# Shaping a Minibinder for a TerB Family Protein

The target is a TerB family tellurite resistance protein from Gemmata, possibly a single domain of it. The site spans a helical stretch from His92 to Tyr103, the loop through Gly106, and a second helical stretch carrying Glu129, Asp132, Leu136 and Ser139. All structures here are modeled, so read every effect on binding as a prediction rather than a measurement.

Target sequence: MSELNDTTTLEAAVSSLRELKSQILSEGHDLHICDVDVALIREHLADGRLDSDDLLALTELRSEARSSCAAFDELFFPAFKKYLLADGTISHHEQFLLLRMLYSGGGVDDAERRFLVELRNEVPVLTPEFDDLCQLALSTG

Starting binder: NRRRRLRDLFYRLMEKIFRRYLNEDELEEFYNWFERIFDWFAKLIEVDEEFRREYEDEFMEFFAEFVRIILRRR

Computed backbone of the complex, before any changes:
């Protein structure tokens, strides 16, 4: 039984967003997230709740890809927002995860800025440290 | 204290790299940005000991990854 055969079987048998990230970023994909990739991500998310590891995998995919179709951001930001708003307050761990996402491309882009404005308006409890994070990110280009 | 020690460590580790790639205006802008993010993080670790223990090293990794992104673009 070859190691290559076992690796291929495991990847085919176990479906996770980290495995899907690896497939999308493989050498043959030109590092582009296309509509088909987004459909697979949506199918994966359809039967379960997004957890923090899934969200991190999507964040890494977004930052490591060279380009993406518009549908990816239309999936990504609502999923991120749903995760952050699940418990009524955004924890310190979640604020750090958000910081990492906002600066994952070397600065806060327009889509991330719009997302942050929406998030700030929707959070039930606006803690001082989260408000500080929002002011910091929105005041930087 | 812990906040000052962490900031000094970052500055020592990164300053030589940044000075090679950034002019003085760009370097000042970067350090102003760094100080704002560092001050935000310092507030969190002051009030949340579990967060401090778990994420102090990851905070340094955040800046290391940011540097890699900036250098890759140049």

Each round makes several replacements in the template, the best design so far. The binder ends at residue 74, so higher numbers always belong to the target.

## Helix 2 and its partners

Problem: Would you expect tryptophan 33 to isoleucine, arginine 36 to valine and phenylalanine 66 to histidine to help engagement?

Solution: No, they should hinder it badly. Val36 keeps contact with Leu136 but cannot supply arginine's hydrogen bond to Ser139. Ile33 still meets Tyr103, while His66 gives up Gly106 and only grazes Tyr103.

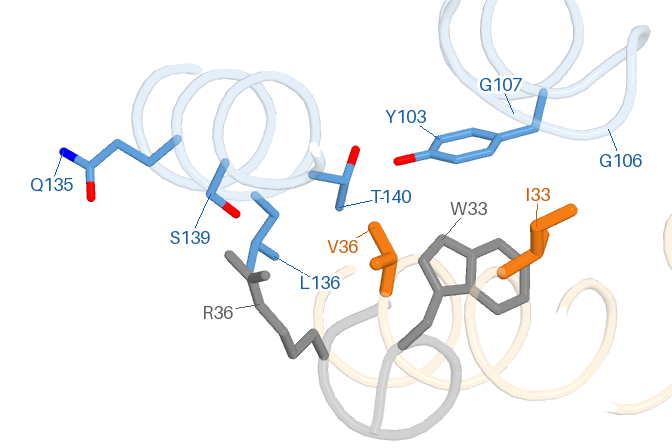
Arginine 36 to valine and tryptophan 33 to isoleucine near Tyr103, Leu136 and Ser139, with old side chains gray, new ones orange and target residues blue. In every panel, a dashed line is a polar contact in that particular model; the text counts only contacts that most of the models share.

Problem: Judge arginine 36 to glutamine, lysine 43 to asparagine and glutamate 58 to tyrosine: does binding drop?

Solution: Yes, predicted binding drops steeply, and no reliable complex emerges. Neutral side chains cannot recreate the salt bridges from Lys43 to Asp132 and Glu58 to Arg100.

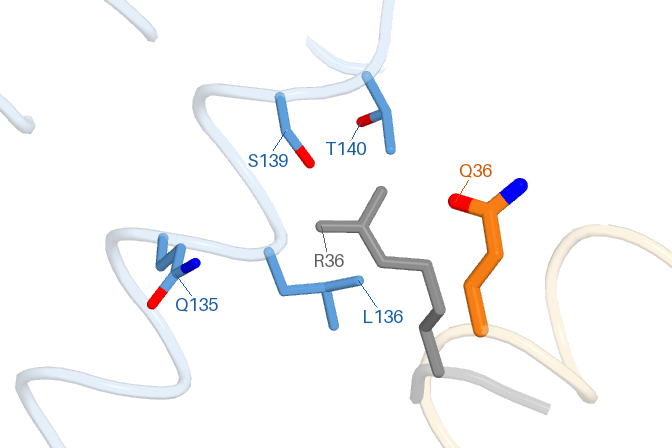
Arginine 36 to glutamine beside Leu136 and Ser139.

Problem: Do tryptophan 40 to lysine, aspartate 48 to leucine and arginine 73 to tryptophan do anything to binding?

Solution: Yes, they greatly weaken it in the model, leaving placement uncertain. Lysine is probably a poor substitute for the broad ring against Leu99 and Leu133, and leucine cannot make Asp48's hydrogen bond to His92.

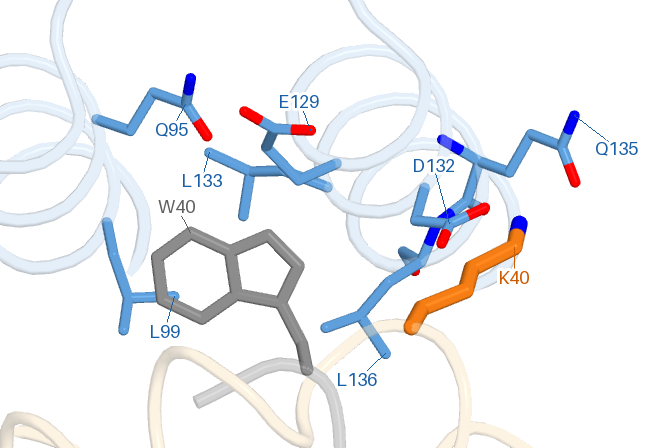
Tryptophan 40 to lysine, laid onto the template's pose, near Gln95, Leu99 and Leu133.

Problem: Do arginine 36 to phenylalanine, leucine 44 to phenylalanine and phenylalanine 59 to isoleucine compromise recognition?

Solution: Yes, predicted recognition suffers severely, with no dependable pose. Phe36 cannot hydrogen-bond to Ser139, and a ring may crowd Leu44's spot against His92 and Glu129.

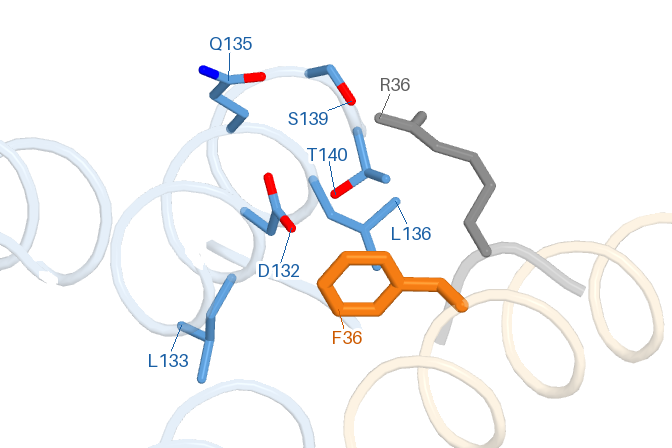
Arginine 36 to phenylalanine beside Leu136 and Ser139.

Problem: Where does the variant with tryptophan 33 to lysine, lysine 43 to arginine and isoleucine 70 to threonine land relative to the template?

Solution: About on par in the prediction. Arg43 preserves the salt bridge to Asp132. Lys33 leaves Tyr103 and, like Thr70, merely brushes Gly106, suggesting that neither original side chain is essential.

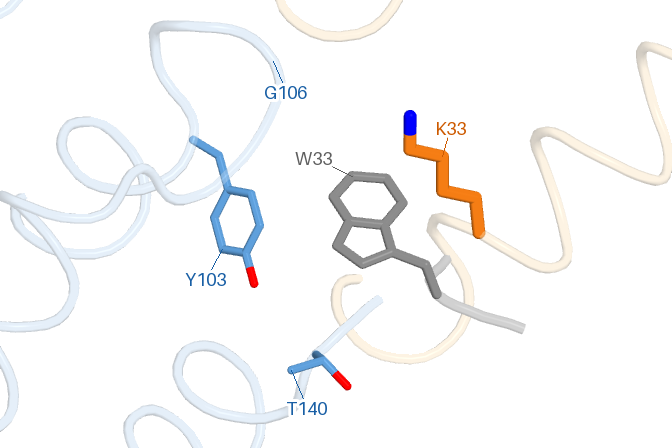
Tryptophan 33 to lysine near Tyr103 and Gly106.

## The surface around Phe96 and Leu99

Problem: Would you expect phenylalanine 51 to isoleucine, phenylalanine 59 to tyrosine and phenylalanine 62 to leucine to help engagement?

Solution: No, they should hinder it greatly, and docking becomes unreliable. All three original rings lie against Phe96, with Phe62 also reaching Leu99, Arg100 and Tyr103. Smaller side chains probably cover this patch poorly.

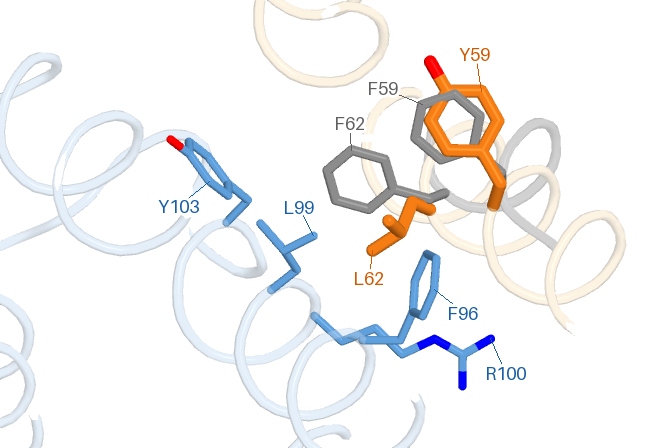
Phenylalanine 62 to leucine and phenylalanine 59 to tyrosine near Phe96, Leu99 and Tyr103.

Problem: Judge isoleucine 37 to threonine, leucine 44 to glutamine and glutamate 58 to aspartate: does binding drop?

Solution: Yes, predicted binding falls sharply, with no trustworthy pose. Threonine puts a hydroxyl where Ile37 meets Leu99, Tyr103 and Leu136, and the shorter aspartate may not reach Arg100.

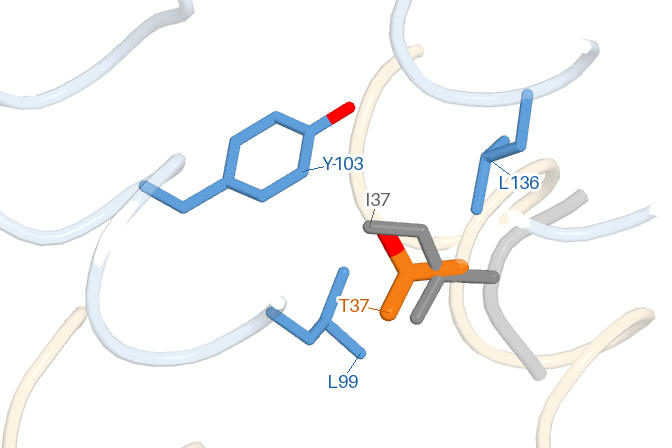
Isoleucine 37 to threonine among Leu99, Tyr103 and Leu136.

Problem: Do isoleucine 37 to phenylalanine, leucine 44 to methionine and glutamate 58 to asparagine do anything to binding?

Solution: Yes, modeled binding weakens greatly and the arrangement is unresolved. Phe37 stays hydrophobic but may fit isoleucine's space poorly, while Asn58 lacks the charge that pairs with Arg100.

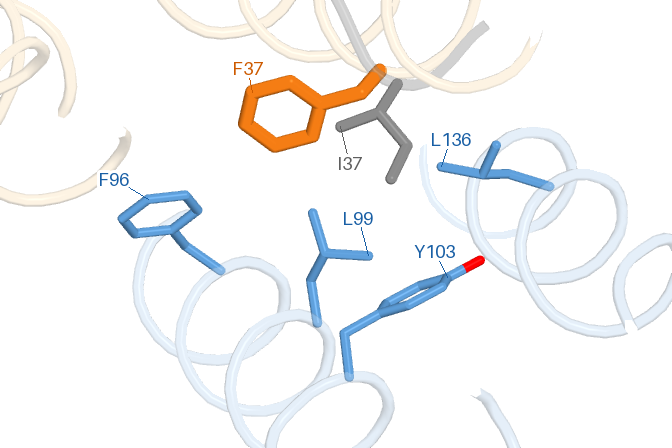
Isoleucine 37 to phenylalanine near Leu99, Tyr103 and Leu136.

Problem: Do leucine 44 to tyrosine, glutamate 58 to aspartate and phenylalanine 59 to tryptophan compromise recognition?

Solution: Yes, heavily, according to a model that finds no convincing complex. Larger rings may crowd His92 and Phe96, though the shortened acid at 58 could equally be responsible.

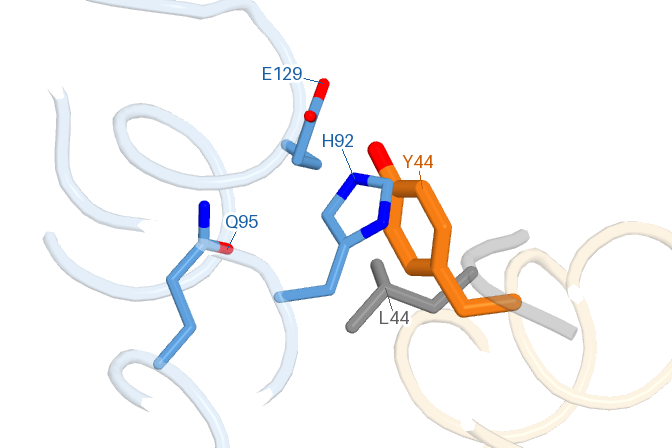
Leucine 44 to tyrosine, laid onto the template's pose, near His92 and Glu129.

## Helix 3, from His93 to the glycine loop

Problem: Where does the variant with phenylalanine 59 to leucine, phenylalanine 66 to aspartate and isoleucine 70 to tryptophan land?

Solution: Far below the template in the prediction, without a credible pose. Phe66 and Ile70 rest on Gly106, where a charge or a bulky ring may sit badly, and Leu59 removes a ring from Phe96.

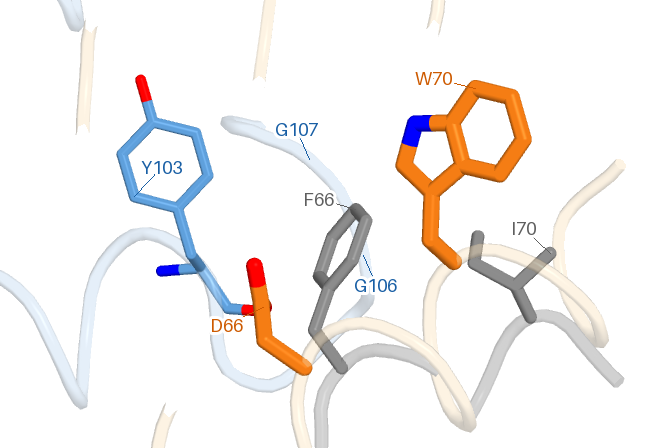
Phenylalanine 66 to aspartate and isoleucine 70 to tryptophan near Tyr103 and Gly106.

Problem: Would you expect phenylalanine 51 to histidine, glutamate 54 to glutamine and glutamate 58 to valine to help engagement?

Solution: No, they should hinder it severely, leaving the pose in doubt. His51 is more polar than the ring facing His92, His93 and Phe96, and Val58 cannot pair with Arg100. Glu54 has no steady contact to lose.

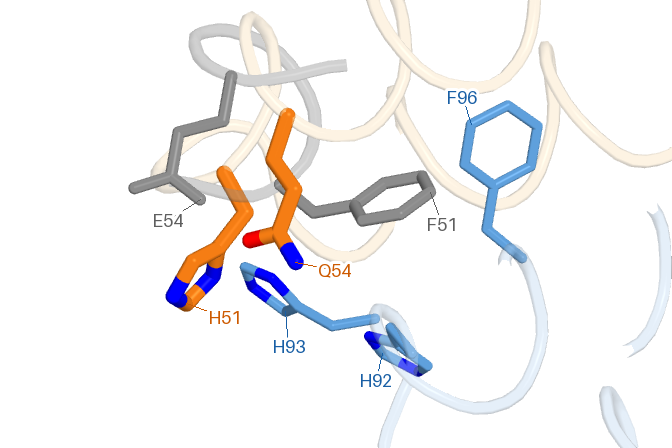
Phenylalanine 51 to histidine and glutamate 54 to glutamine, laid onto the template's pose, near His92, His93 and Phe96.

Problem: Judge aspartate 8 to arginine, tyrosine 55 to asparagine and phenylalanine 66 to valine: does binding drop?

Solution: No, predicted binding climbs, and this becomes the template. Asn55 keeps Phe96 but loses tyrosine's hydrogen bond to His93, Val66 only skims Tyr103 and Gly106, and Arg8 makes no steady contact. Ile69 newly touches Gly105, but the contacts hardly explain the gain.

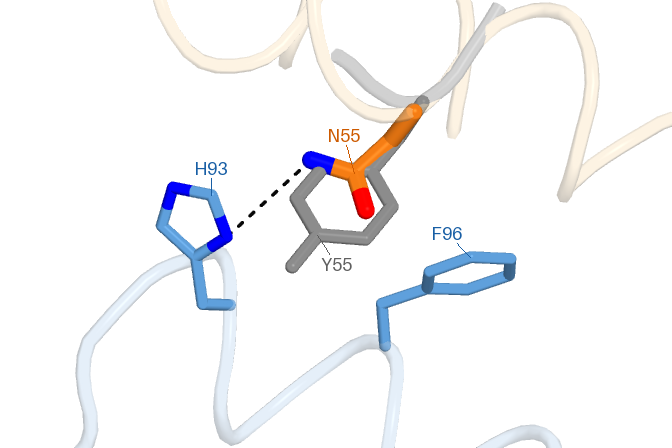
Tyrosine 55 to asparagine beside His93 and Phe96.

Problem: Do phenylalanine 30 to tyrosine, tryptophan 33 to glutamate, leucine 44 to valine and isoleucine 69 to valine do anything to binding?

Solution: Yes, they strengthen it in the model, and all carry forward. Tyr30 gains a hydrogen bond to the Gly106 backbone and Glu33 gains one to Tyr103, so satisfying these polar groups may help. Val44 retains His92 and Glu129, Val69 stays on the glycines, and Trp40 shifts its hydrogen bond from the Glu129 backbone to Gln95.

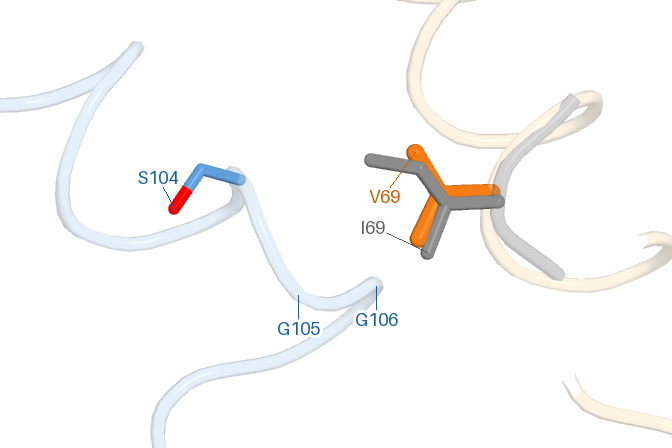
Isoleucine 69 to valine near Ser104, Gly105 and Gly106.

## The Asp132 edge and neighboring contacts

Problem: Do glutamate 15 to arginine, arginine 36 to lysine and lysine 43 to leucine compromise recognition?

Solution: Yes, predicted recognition declines, so the template stays. Lys36 keeps Leu136 and Ser139, while Leu43 trades the salt bridge for packing against Glu129 and Asp132. Arg15 has no steady contact. Elsewhere, Tyr30 loses Gly106 and Ile37 loses Leu99.

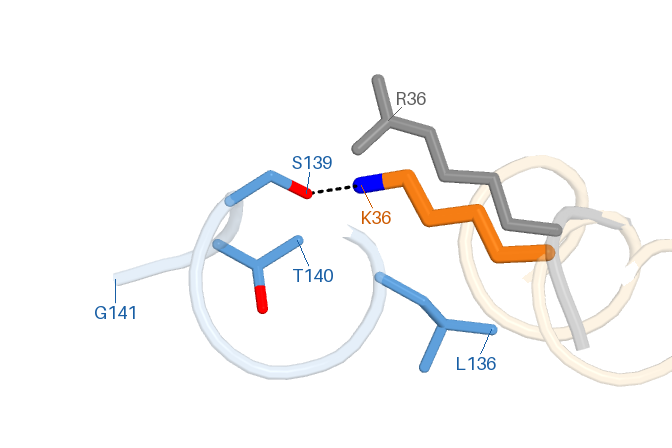
Arginine 36 to lysine beside Leu136 and Ser139.

Problem: Where does the variant with leucine 9 to arginine, isoleucine 17 to leucine and lysine 43 to leucine land?

Solution: Above the template in the prediction, so it takes over. Leu43 makes the same trade and Tyr30 again loses Gly106, so neither change alone explains the previous decline. Arg9 and Leu17 make no steady target contact, leaving the source of the gain unclear.

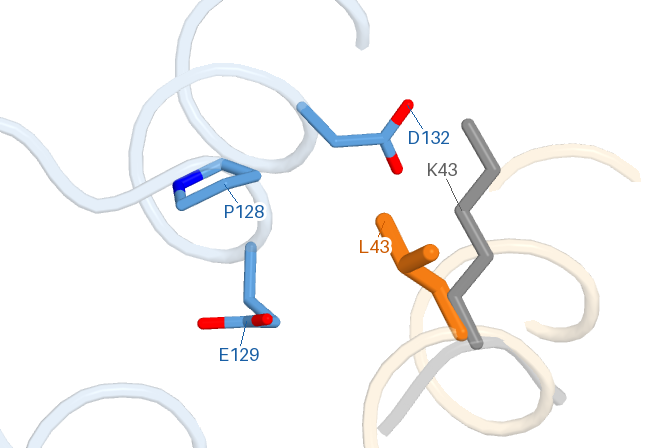
Lysine 43 to leucine near Glu129 and Asp132.

Problem: Would you expect valine 47 to phenylalanine, phenylalanine 51 to tyrosine and glutamate 58 to glutamine to help engagement?

Solution: No, they should hinder it greatly, and no firm pose remains. Gln58 keeps glutamate's length but not its charge for Arg100, while Phe47 and Tyr51 may crowd His92.

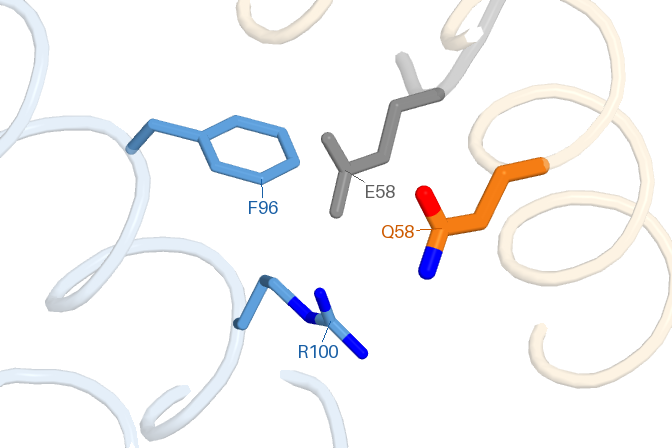
Glutamate 58 to glutamine beside Phe96 and Arg100.

Problem: Judge glutamate 33 to arginine, isoleucine 37 to valine and arginine 72 to methionine: does binding drop?

Solution: Yes, predicted binding drops sharply. Arg33 loses the hydrogen bond to Tyr103, and Met72 loses arginine's bond to the target's Ser63. Val37 still meets Leu99 and Tyr103, so the polar losses seem the likelier cause.

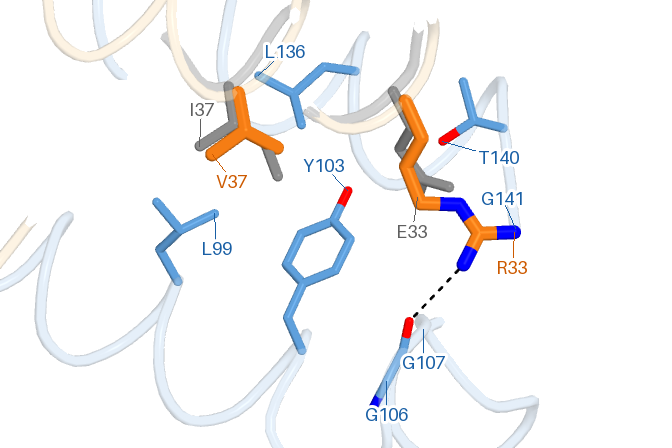
Isoleucine 37 to valine and glutamate 33 to arginine near Leu99, Tyr103 and Gly106.

## What the target wants

The best design comes from round 15, with a confidently modeled interface and a predicted standing far above the start.

Final binder: NRRRRLRRRFYRLMEKLFRRYLNEDELEEYYNEFERIFDWFALVIEVDEEFRRENEDEFMEFFAEVVRVILRRR

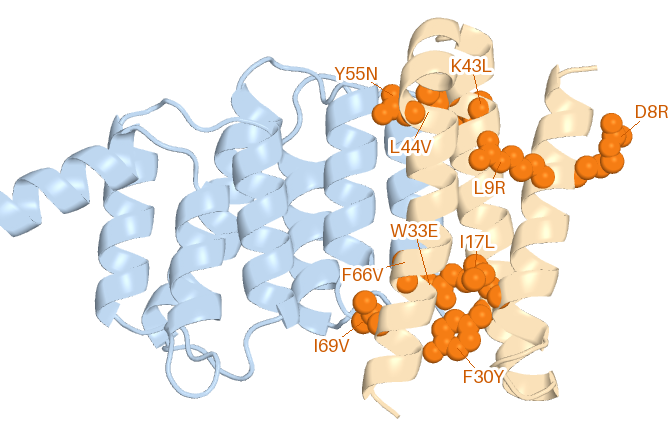
The final complex, with the target pale blue, the binder pale orange and side chains that differ from the start as orange spheres.

The predictions favor a hydrophobic center: binder Phe51, Phe59 and Phe62 around the target's Phe96, Ile37 against Leu99 and Tyr103, and Trp40 spanning Leu99 and Leu133. Around it, they favor polar partners: Glu58 for Arg100, Arg36 for Ser139, Glu33 for Tyr103 and Asp48 for His92, with Arg73 bonding to the Gly105 backbone and Arg72 to the target's Ser63.

Compact valines suit binder positions 44, 66 and 69, and position 43 accepts a positive charge or leucine. The predictions argue against adding bulk near His92, altering the central rings or giving up Glu58 or Arg36. Since replacements always come in groups, each single-position preference remains an inference.